# A nanobody against a thioesterase domain-containing protein

The target is a thioesterase domain-containing protein from Alphaproteobacteria, possibly a single domain of it. The site is a surface of β-strands bordered by loops, where hydrophobic side chains lie among charged ones.

Target sequence: MSENTPSKPQLVTEGAFANWSTWGNGSDPFETLTGPFYMKPLPEGGYICAFMPEERHCNGMGNIHGGCLMTFADFALFAHCHDYMNEQPCVTMQFESQFVGGAKAGLLIESTAEIVRATRTMLFVRGVLSQVSKPVLAYSAILKRIGM

Starting nanobody (VHH): QVQLVESGGGLVQAGGSLRLSCAASGRTSSIWEVGWFRQAQGKEREFVATIYLLADITYYTNSVKGRFTISRDDATNTVYLQMNSLKPEDTAIYYCAARLANKIPVTDDPDELFYWGQGTQVTVSS

This is the structural model for those sequences.
């Protein structure tokens, strides 16, 4: 249930992601457990998203768990769409993905995306997770603005 | 549009050092990643090192770990590759490459993802 508007993401003040923002500082319980996941606004508009996977993010075979990748992609949807949400709560209405490559701990995973269309009530998004410039997961989704 | 200019290549004896420079111009504020690749005669181009400019993260291929260091100077939009303890096997054309943060990677082919410099020759003699 992503019906509630999360609190504002907190600015990271130290480490490799200094000056990025996150909800994985306790304000989003699931992202605190599974992340932290990070977002940074770009000077030309939009956001880049990334996180550093660790062994705790792996499945039993030593690859990054597919559920972790999908959780990061869901985080990234909200980050990439931030400027289109007008601070209104949104929910993920539809999400689909294809796992197109494996991922390993210790190498940065990033998300890039584009807004295919923004209507009054819906945002249509497609994106890719990649690790060291190699695609890992392709995704598409619909976010719906929910009324007051 | 990004332009990259490499410098600092040359001839050096085994055990010596060189510092390569990659100066970026154009749309530099959106550069996410700058990497170094090399291509020895008769071989495919291979990854050497990369730095993620919007985060403080670097990676190296195993054969250069501990000998090469990638670094940056944000004031001059320049990325450096310090190459120490050079070996004849390091002989290659070294290329600087950059990609923008908002480009969706639809391929894993570096030629499609990165803007490339012209290359600089590094020759390590025995």
């Amino acid at each position: 249930m992503s019906e509630n508007t999360p609190s504002k993401p907190q600015l990271v003040t130290e480490g490799a992601f200094a000056n990025w923002s996150t909800w994985g500082n306790g304000s989003d319980p699931f992202e605190t457990l599974t992340g932290p996941f990070y977002m940074k606004p770009l000077p030309e508009g939009g956001y880049i998203c990334a996180f550093m996977p660790e062994e705790r993010h792996c499945n039993g075979m030593g690859n990054i768990h597919g559920g972790c990748l999908m959780t990061f992609a869901d985080f990234a949807l909200f980050a990439h769409c931030h400027d289109y949400m007008n601070e209104q709560p949104c929910v993920t209405m539809q999400f689909e993905s294809q796992f197109v490559g494996g991922a390993k701990a210790g190498l940065l995973i990033e998300s890039t995306a584009e807004i295919v269309r923004a209507t009054r009530t819906m945002l249509f998004v497609r994106g890719v997770l990649s690790q060291v410039s190699k695609p890992v997961l392709a995704y598409s989704a619909i976010l719906k603005r929910i009324g007051m | 549009q990004v332009q990259l200019v490499e410098s600092g290549g040359g001839l050096v004896q085994a055990g010596g050092s060189l510092r390569l420079s990659c100066a970026a111009s154009g749309r530099t504020s959106s550069i996410w990643e700058v990497g170094w690749f090399r291509q020895a005669q008769g071989k495919e181009r291979e990854f050497v090192a990369t730095i993620y400019l919007l985060a403080d993260i670097t990676y190296y291929t195993n054969s250069v770990k501990g000998r090469f260091t990638i670094s940056r100077d944000d004031a001059t939009n320049t990325v450096y590759l310090q190459m120490n303890s050079l070996k004849p096997e390091d002989t290659a054309i070294y290329y600087c490459a950059a990609r923008l943060a908002n480009k969706i990677p639809v391929t894993d082919d570096p030629d499609e993802l990165f803007y490339w410099g012209q290359g600089t020759q590094v020759t390590v003699s025995s």

None of these binders has been made or tested; structures and outcomes alike are predictions. Numbering is sequential along each chain and follows no antibody scheme. Each trial edits the best binder so far, the incumbent, and is compared with it.

## The CDR3 edge and the central glutamate

Trial 1, Asp108Tyr, is predicted to leave the stability of the complex about unchanged. In CDR3, the aspartate rests against target Lys134. Tyrosine spreads across target Ser133, Lys134 and Pro135, but binder Pro105 loses target Val128, so gain and loss may cancel.

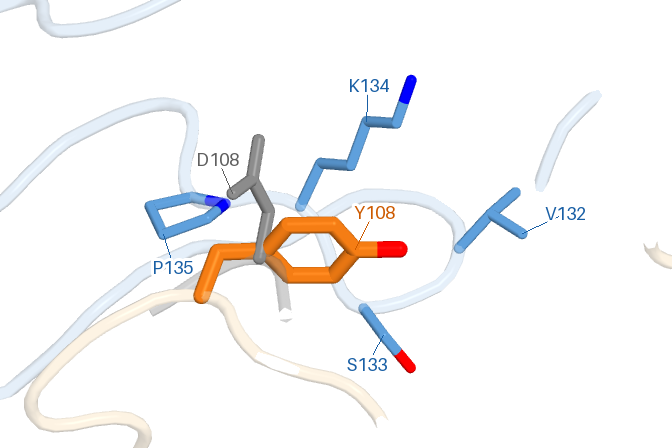
Asp108Tyr beside target Ser133, Lys134 and Pro135, with the old side chain gray, the new one orange and the target blue. These views use one predicted model apiece and draw its polar contacts as dashes; the discussion ignores those that don't recur across predictions.

Trial 2 combines Asp56Ile and Arg99Phe, and modelled binding falls below the incumbent's. Position 56 in CDR2 keeps its hydrogen bond to target Ala16, which runs between backbones. In CDR3, phenylalanine gives up the arginine's salt bridge to target Glu110 and hydrogen bond to target Ser133, while binder Glu33 now lies near Glu110. Two neighbouring acids without a countercharge are a likely cost, though neither edit is tried alone.

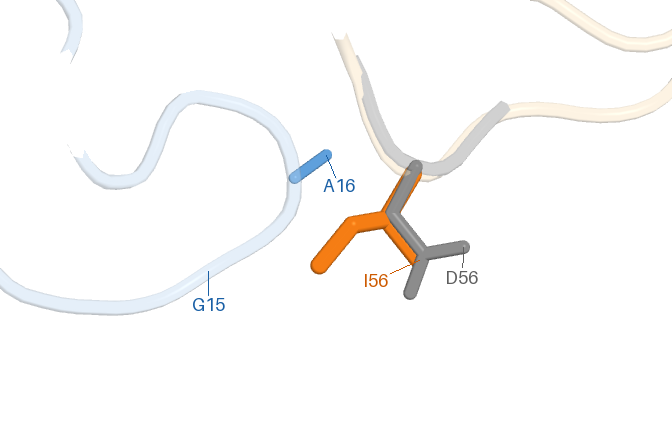
Asp56Ile beside target Gly15 and Ala16.

## CDR1 and its neighbouring loops

In trial 3, our model estimates that Ser30Ile boosts binding. The CDR1 serine hydrogen-bonds to target Glu44, whereas isoleucine lies against both Pro43 and Glu44 of that loop. Binder Ala55 also gains contact with target Phe17. Covering nonpolar surface is plausibly worth more here than a hydrogen bond for which water competes. This variant becomes the incumbent.

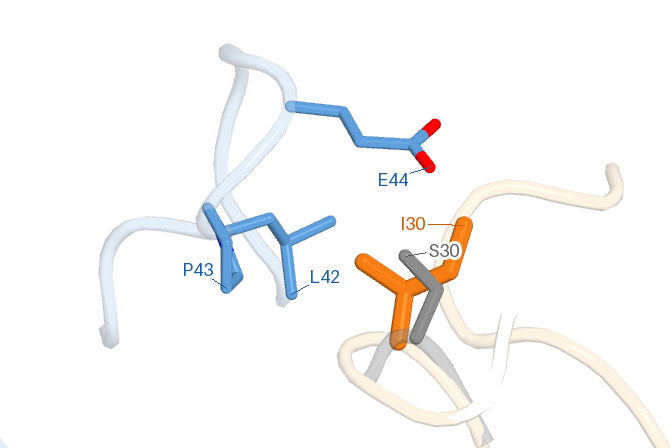
Ser30Ile beside target Leu42, Pro43 and Glu44.

For trial 4, the model suggests that Ile30Ser with Leu113Thr hinders recognition. Serine recovers its hydrogen bond but surrenders the packing just gained, and position 113 in CDR3 loses a glancing contact with target Ser133. Given trial 3, the reversal at position 30 could be explanation enough.

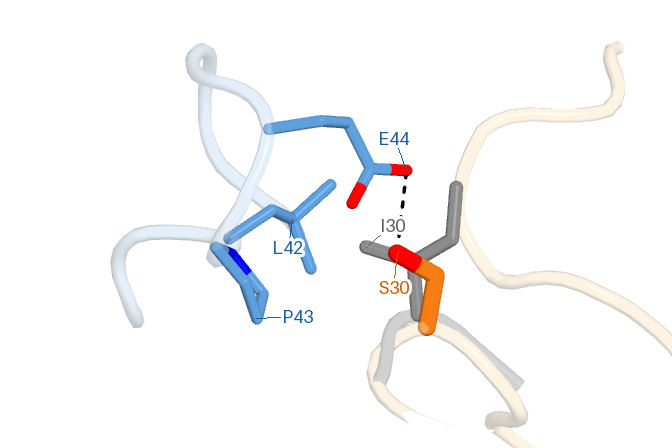
Ile30Ser beside target Leu42, Pro43 and Glu44.

The computed call for trial 5, Ser29Val with Ala55Arg, is a large loss of binding. In the incumbent, Ser29 touches target Pro43, and Ala55 in CDR2 sits against target Phe17 and Trp20. The variant cannot be placed reliably, so its contacts are unknown. A long, charged arginine may fit poorly against those rings, but the valine could also contribute.

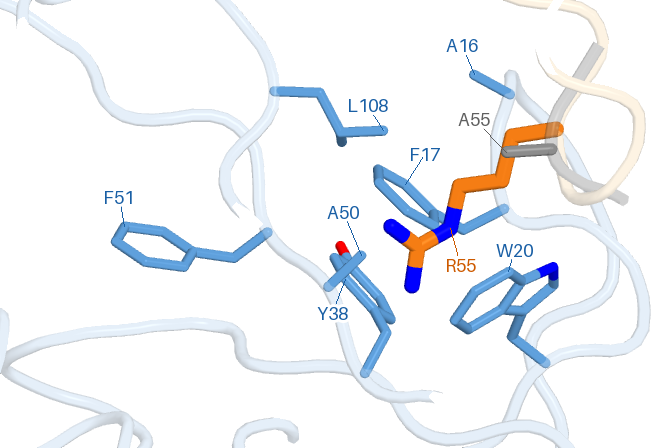
Ala55Arg, laid onto the incumbent's pose, near target Ala16, Phe17, Trp20 and Leu108.

The predicted outcome of trial 6, Trp32Leu with Ile104Leu, is a less stable complex. Trp32 in CDR1 spans target Trp20, Ile48, Leu108 and Glu110 and hydrogen-bonds to the last; the smaller leucine reaches only Ile48. In CDR3, Leu104 keeps target Thr112, Ala113 and Glu114 but loses Val128, and binder Ala101 leaves target Leu42. The thinner packing apparently outweighs a new hydrogen bond from binder Ser29 to target Glu44.

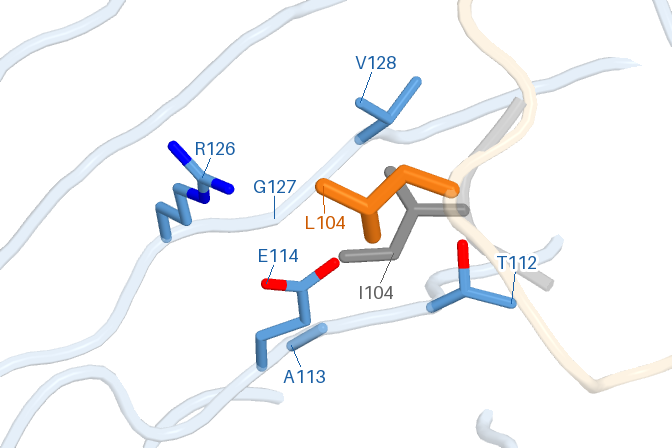
Ile104Leu among target Thr112, Ala113, Glu114 and Val128.

Trial 7 pairs Ile30Thr with Tyr52Ser, and modelled binding drops far below the incumbent's. No dependable binding geometry emerges. Both edits substitute smaller, polar side chains, one facing target Pro43 and Glu44, the other, in CDR2, facing target Leu108. Loss of nonpolar contact is a reasonable inference, but the two effects cannot be separated.

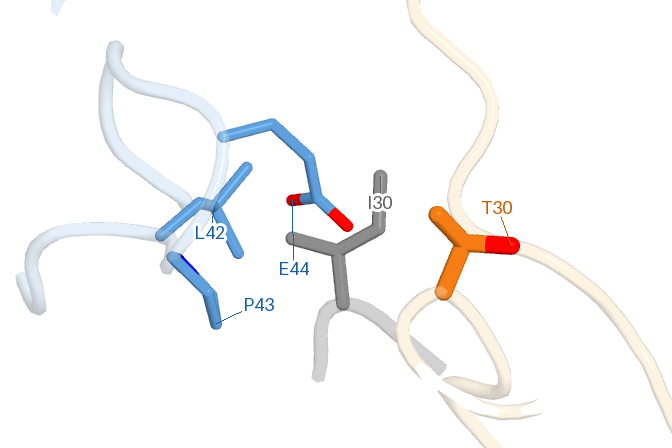
Ile30Thr near target Leu42, Pro43 and Glu44.

## The aromatic patch and the strands under CDR3

In trial 8, our model estimates that Ala55Val with Val106Tyr strengthens binding. Valine presents more hydrocarbon to the same target rings, Phe17 and Trp20. Position 106 in CDR3, previously without a lasting partner, now hydrogen-bonds to target Glu114 and Arg126 and leans on target Val128, a mixed surface suited to a ring bearing a hydroxyl. Binder Tyr59 gains target Val132, while binder Ile57 loses target Phe17 and Leu108. Either edit may carry the benefit, and both pass into the new incumbent.

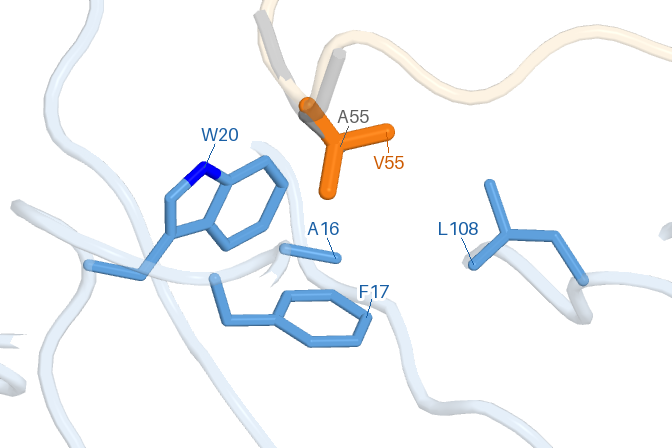
Ala55Val beside target Ala16, Phe17, Trp20 and Leu108.

For trial 9, the model suggests that Pro105Val with Thr107Ser has little effect on recognition. Position 105 trades target Val128 for a backbone hydrogen bond to target Thr112 and contact with target Ser130, Ser133 and Pro135. Position 107 only grazes the target either way. The added contacts bring no evident advantage, and the incumbent stays.

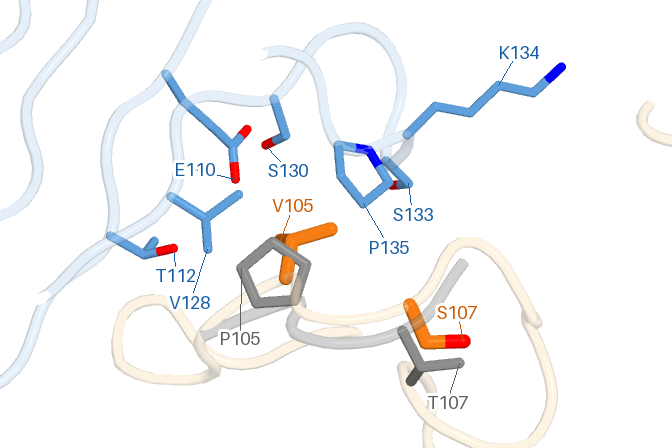
Pro105Val and Thr107Ser near target Thr112, Val128, Ser130, Ser133 and Pro135.

The computed call for trial 10, Arg27Asn with Val55Leu, is a loss of binding. Asparagine in CDR1 forfeits the salt bridge to target Glu44, and binder Ser29 parts from target Pro43. Leu55 keeps the aromatic contacts and adds target Leu108. The missing charge pair is the more visible explanation, although leucine may also be too bulky.

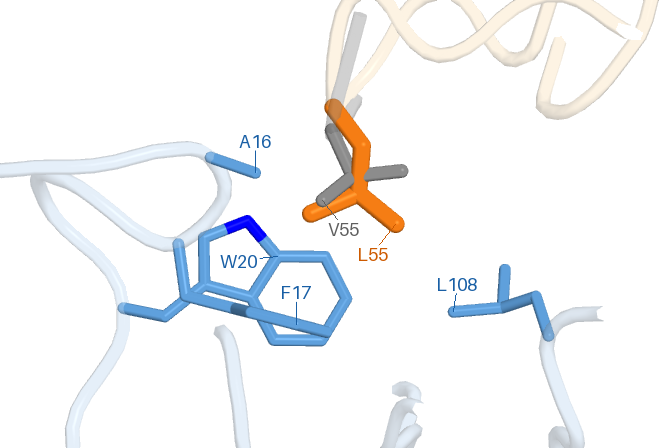
Val55Leu beside target Phe17, Trp20 and Leu108.

The predicted outcome of trial 11, which joins Glu33Leu, Leu54Met and Ile57Val, is a more stable complex. Leu33 in CDR1 gives up a hydrogen bond to target Ser133 but removes an acid from the vicinity of target Glu110. In CDR2, the flexible Met54 keeps the backbone hydrogen bond to target Trp20 and also reaches target Lys40 and Leu42. Position 57 shifts from target Ala16 to target Met52, and binder Asp56 regains its backbone bond with Ala16. Wider packing and reduced repulsion may both help. The three edits enter the incumbent together, their individual shares unknown.

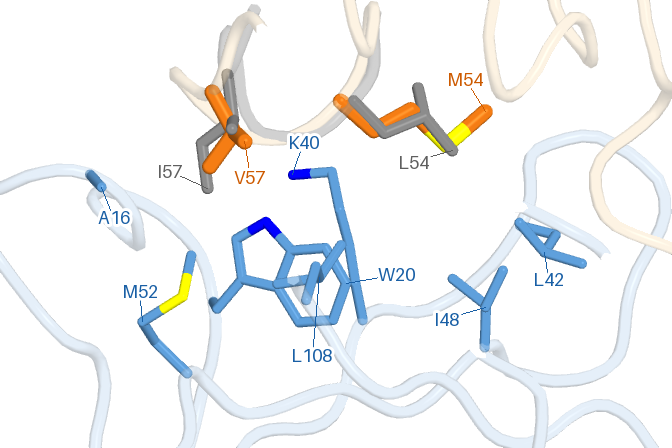
Leu54Met and Ile57Val near target Ala16, Trp20, Lys40, Leu42 and Met52.

## The rim and the core

After Thr107Ser in trial 12, modelled binding moves neither up nor down appreciably. Threonine brushes target Ser133 and Pro135, and serine only Pro135, so the lost methyl group seems to do little. The incumbent keeps threonine.

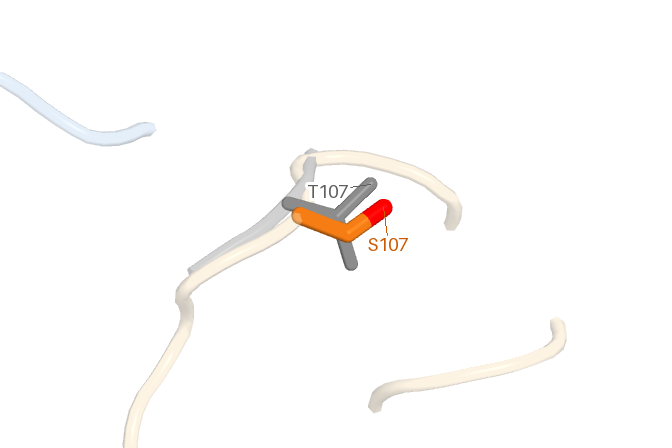
Thr107Ser, with no target residue close enough to be drawn.

In trial 13, our model estimates that Val55Ala, Lys103Asn and Asp108Leu together diminish binding. Alanine keeps the aromatic contacts but no longer reaches target Ala16. Position 103 stays marginal beside target Thr112, and position 108 moves from target Lys134 to Pro135. Binder Tyr59 also loses its hydrogen bond to the backbone of target Leu108. That loss and the smaller side chain at position 55 are plausible causes, but no edit is isolated.

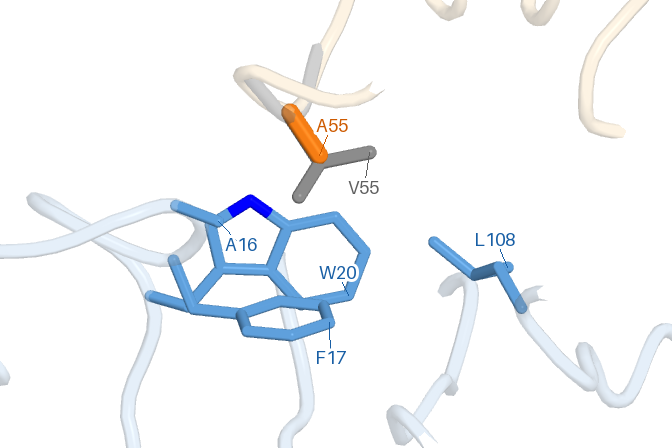
Val55Ala beside target Ala16, Phe17 and Trp20.

For trial 14, the model suggests that Trp32Asp hinders recognition. The indole's packing against target Trp20, Ile48 and Leu108 disappears, and its hydrogen bond to target Glu110 gives way to a close approach of negative charges. This single edit shows that position 32 matters, in keeping with trial 6.

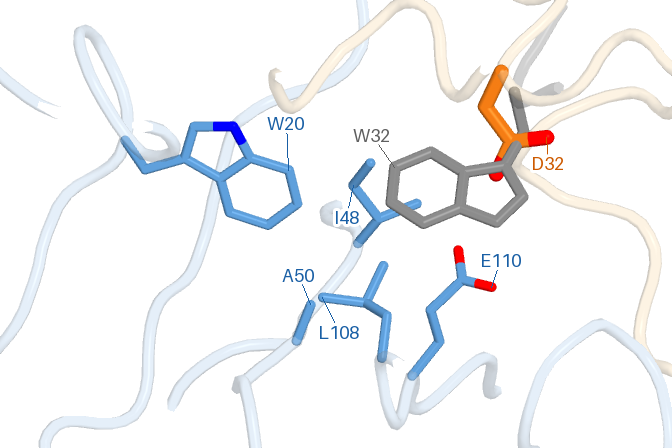
Trp32Asp among target Trp20, Ile48, Leu108 and Glu110.

The computed binding call for trial 15, Pro105Val, is essentially no change. Valine leaves target Val128 for target Ser130, Ser133, Lys134 and Pro135. As in trial 9, the exchange appears even, and proline stays.

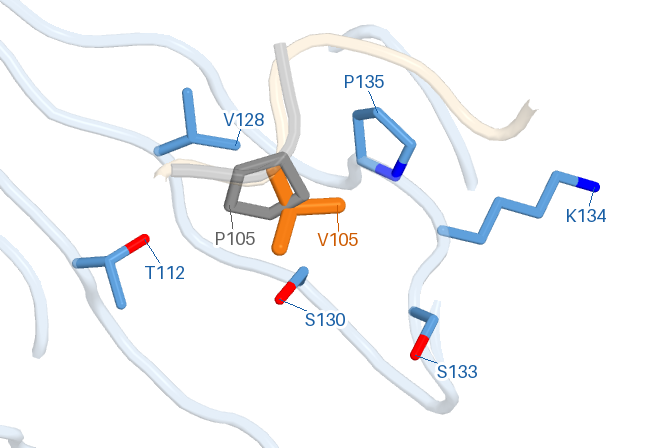
Pro105Val near target Val128, Ser130, Ser133, Lys134 and Pro135.

## The whole interface

The best design is the incumbent from trial 11, predicted to bind far better than the start. It carries Ser30Ile, Glu33Leu, Leu54Met, Ala55Val, Ile57Val and Val106Tyr.

Final sequence: QVQLVESGGGLVQAGGSLRLSCAASGRTSIIWLVGWFRQAQGKEREFVATIYLMVDVTYYTNSVKGRFTISRDDATNTVYLQMNSLKPEDTAIYYCAARLANKIPYTDDPDELFYWGQGTQVTVSS

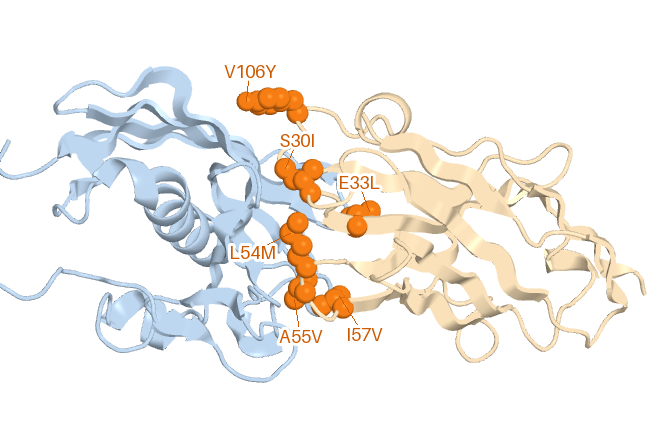
The final complex, with the target pale blue, the binder pale orange and side chains that differ from the start as orange spheres.

The predictions favor a binder with tryptophan at position 32, covering a hydrophobic patch while bonding to target Glu110, and a nonpolar isoleucine at position 30. Single edits support both. Combined edits point to arginines at 27 and 99 opposite target Glu44 and Glu110, tyrosine at 52, and a compact hydrophobe such as valine at 55. They also favor binder Ile104 and Tyr106 over the target's strands, and binder Leu33, Met54 and Val57 as a set.

Binder positions 105, 107 and 108 accept the single substitutions tried without predicted gain. The changes to avoid are those that shrink the aromatic side chains, remove the salt bridges, set an acid beside target Glu110, or put a long, charged side chain against target Phe17 and Trp20.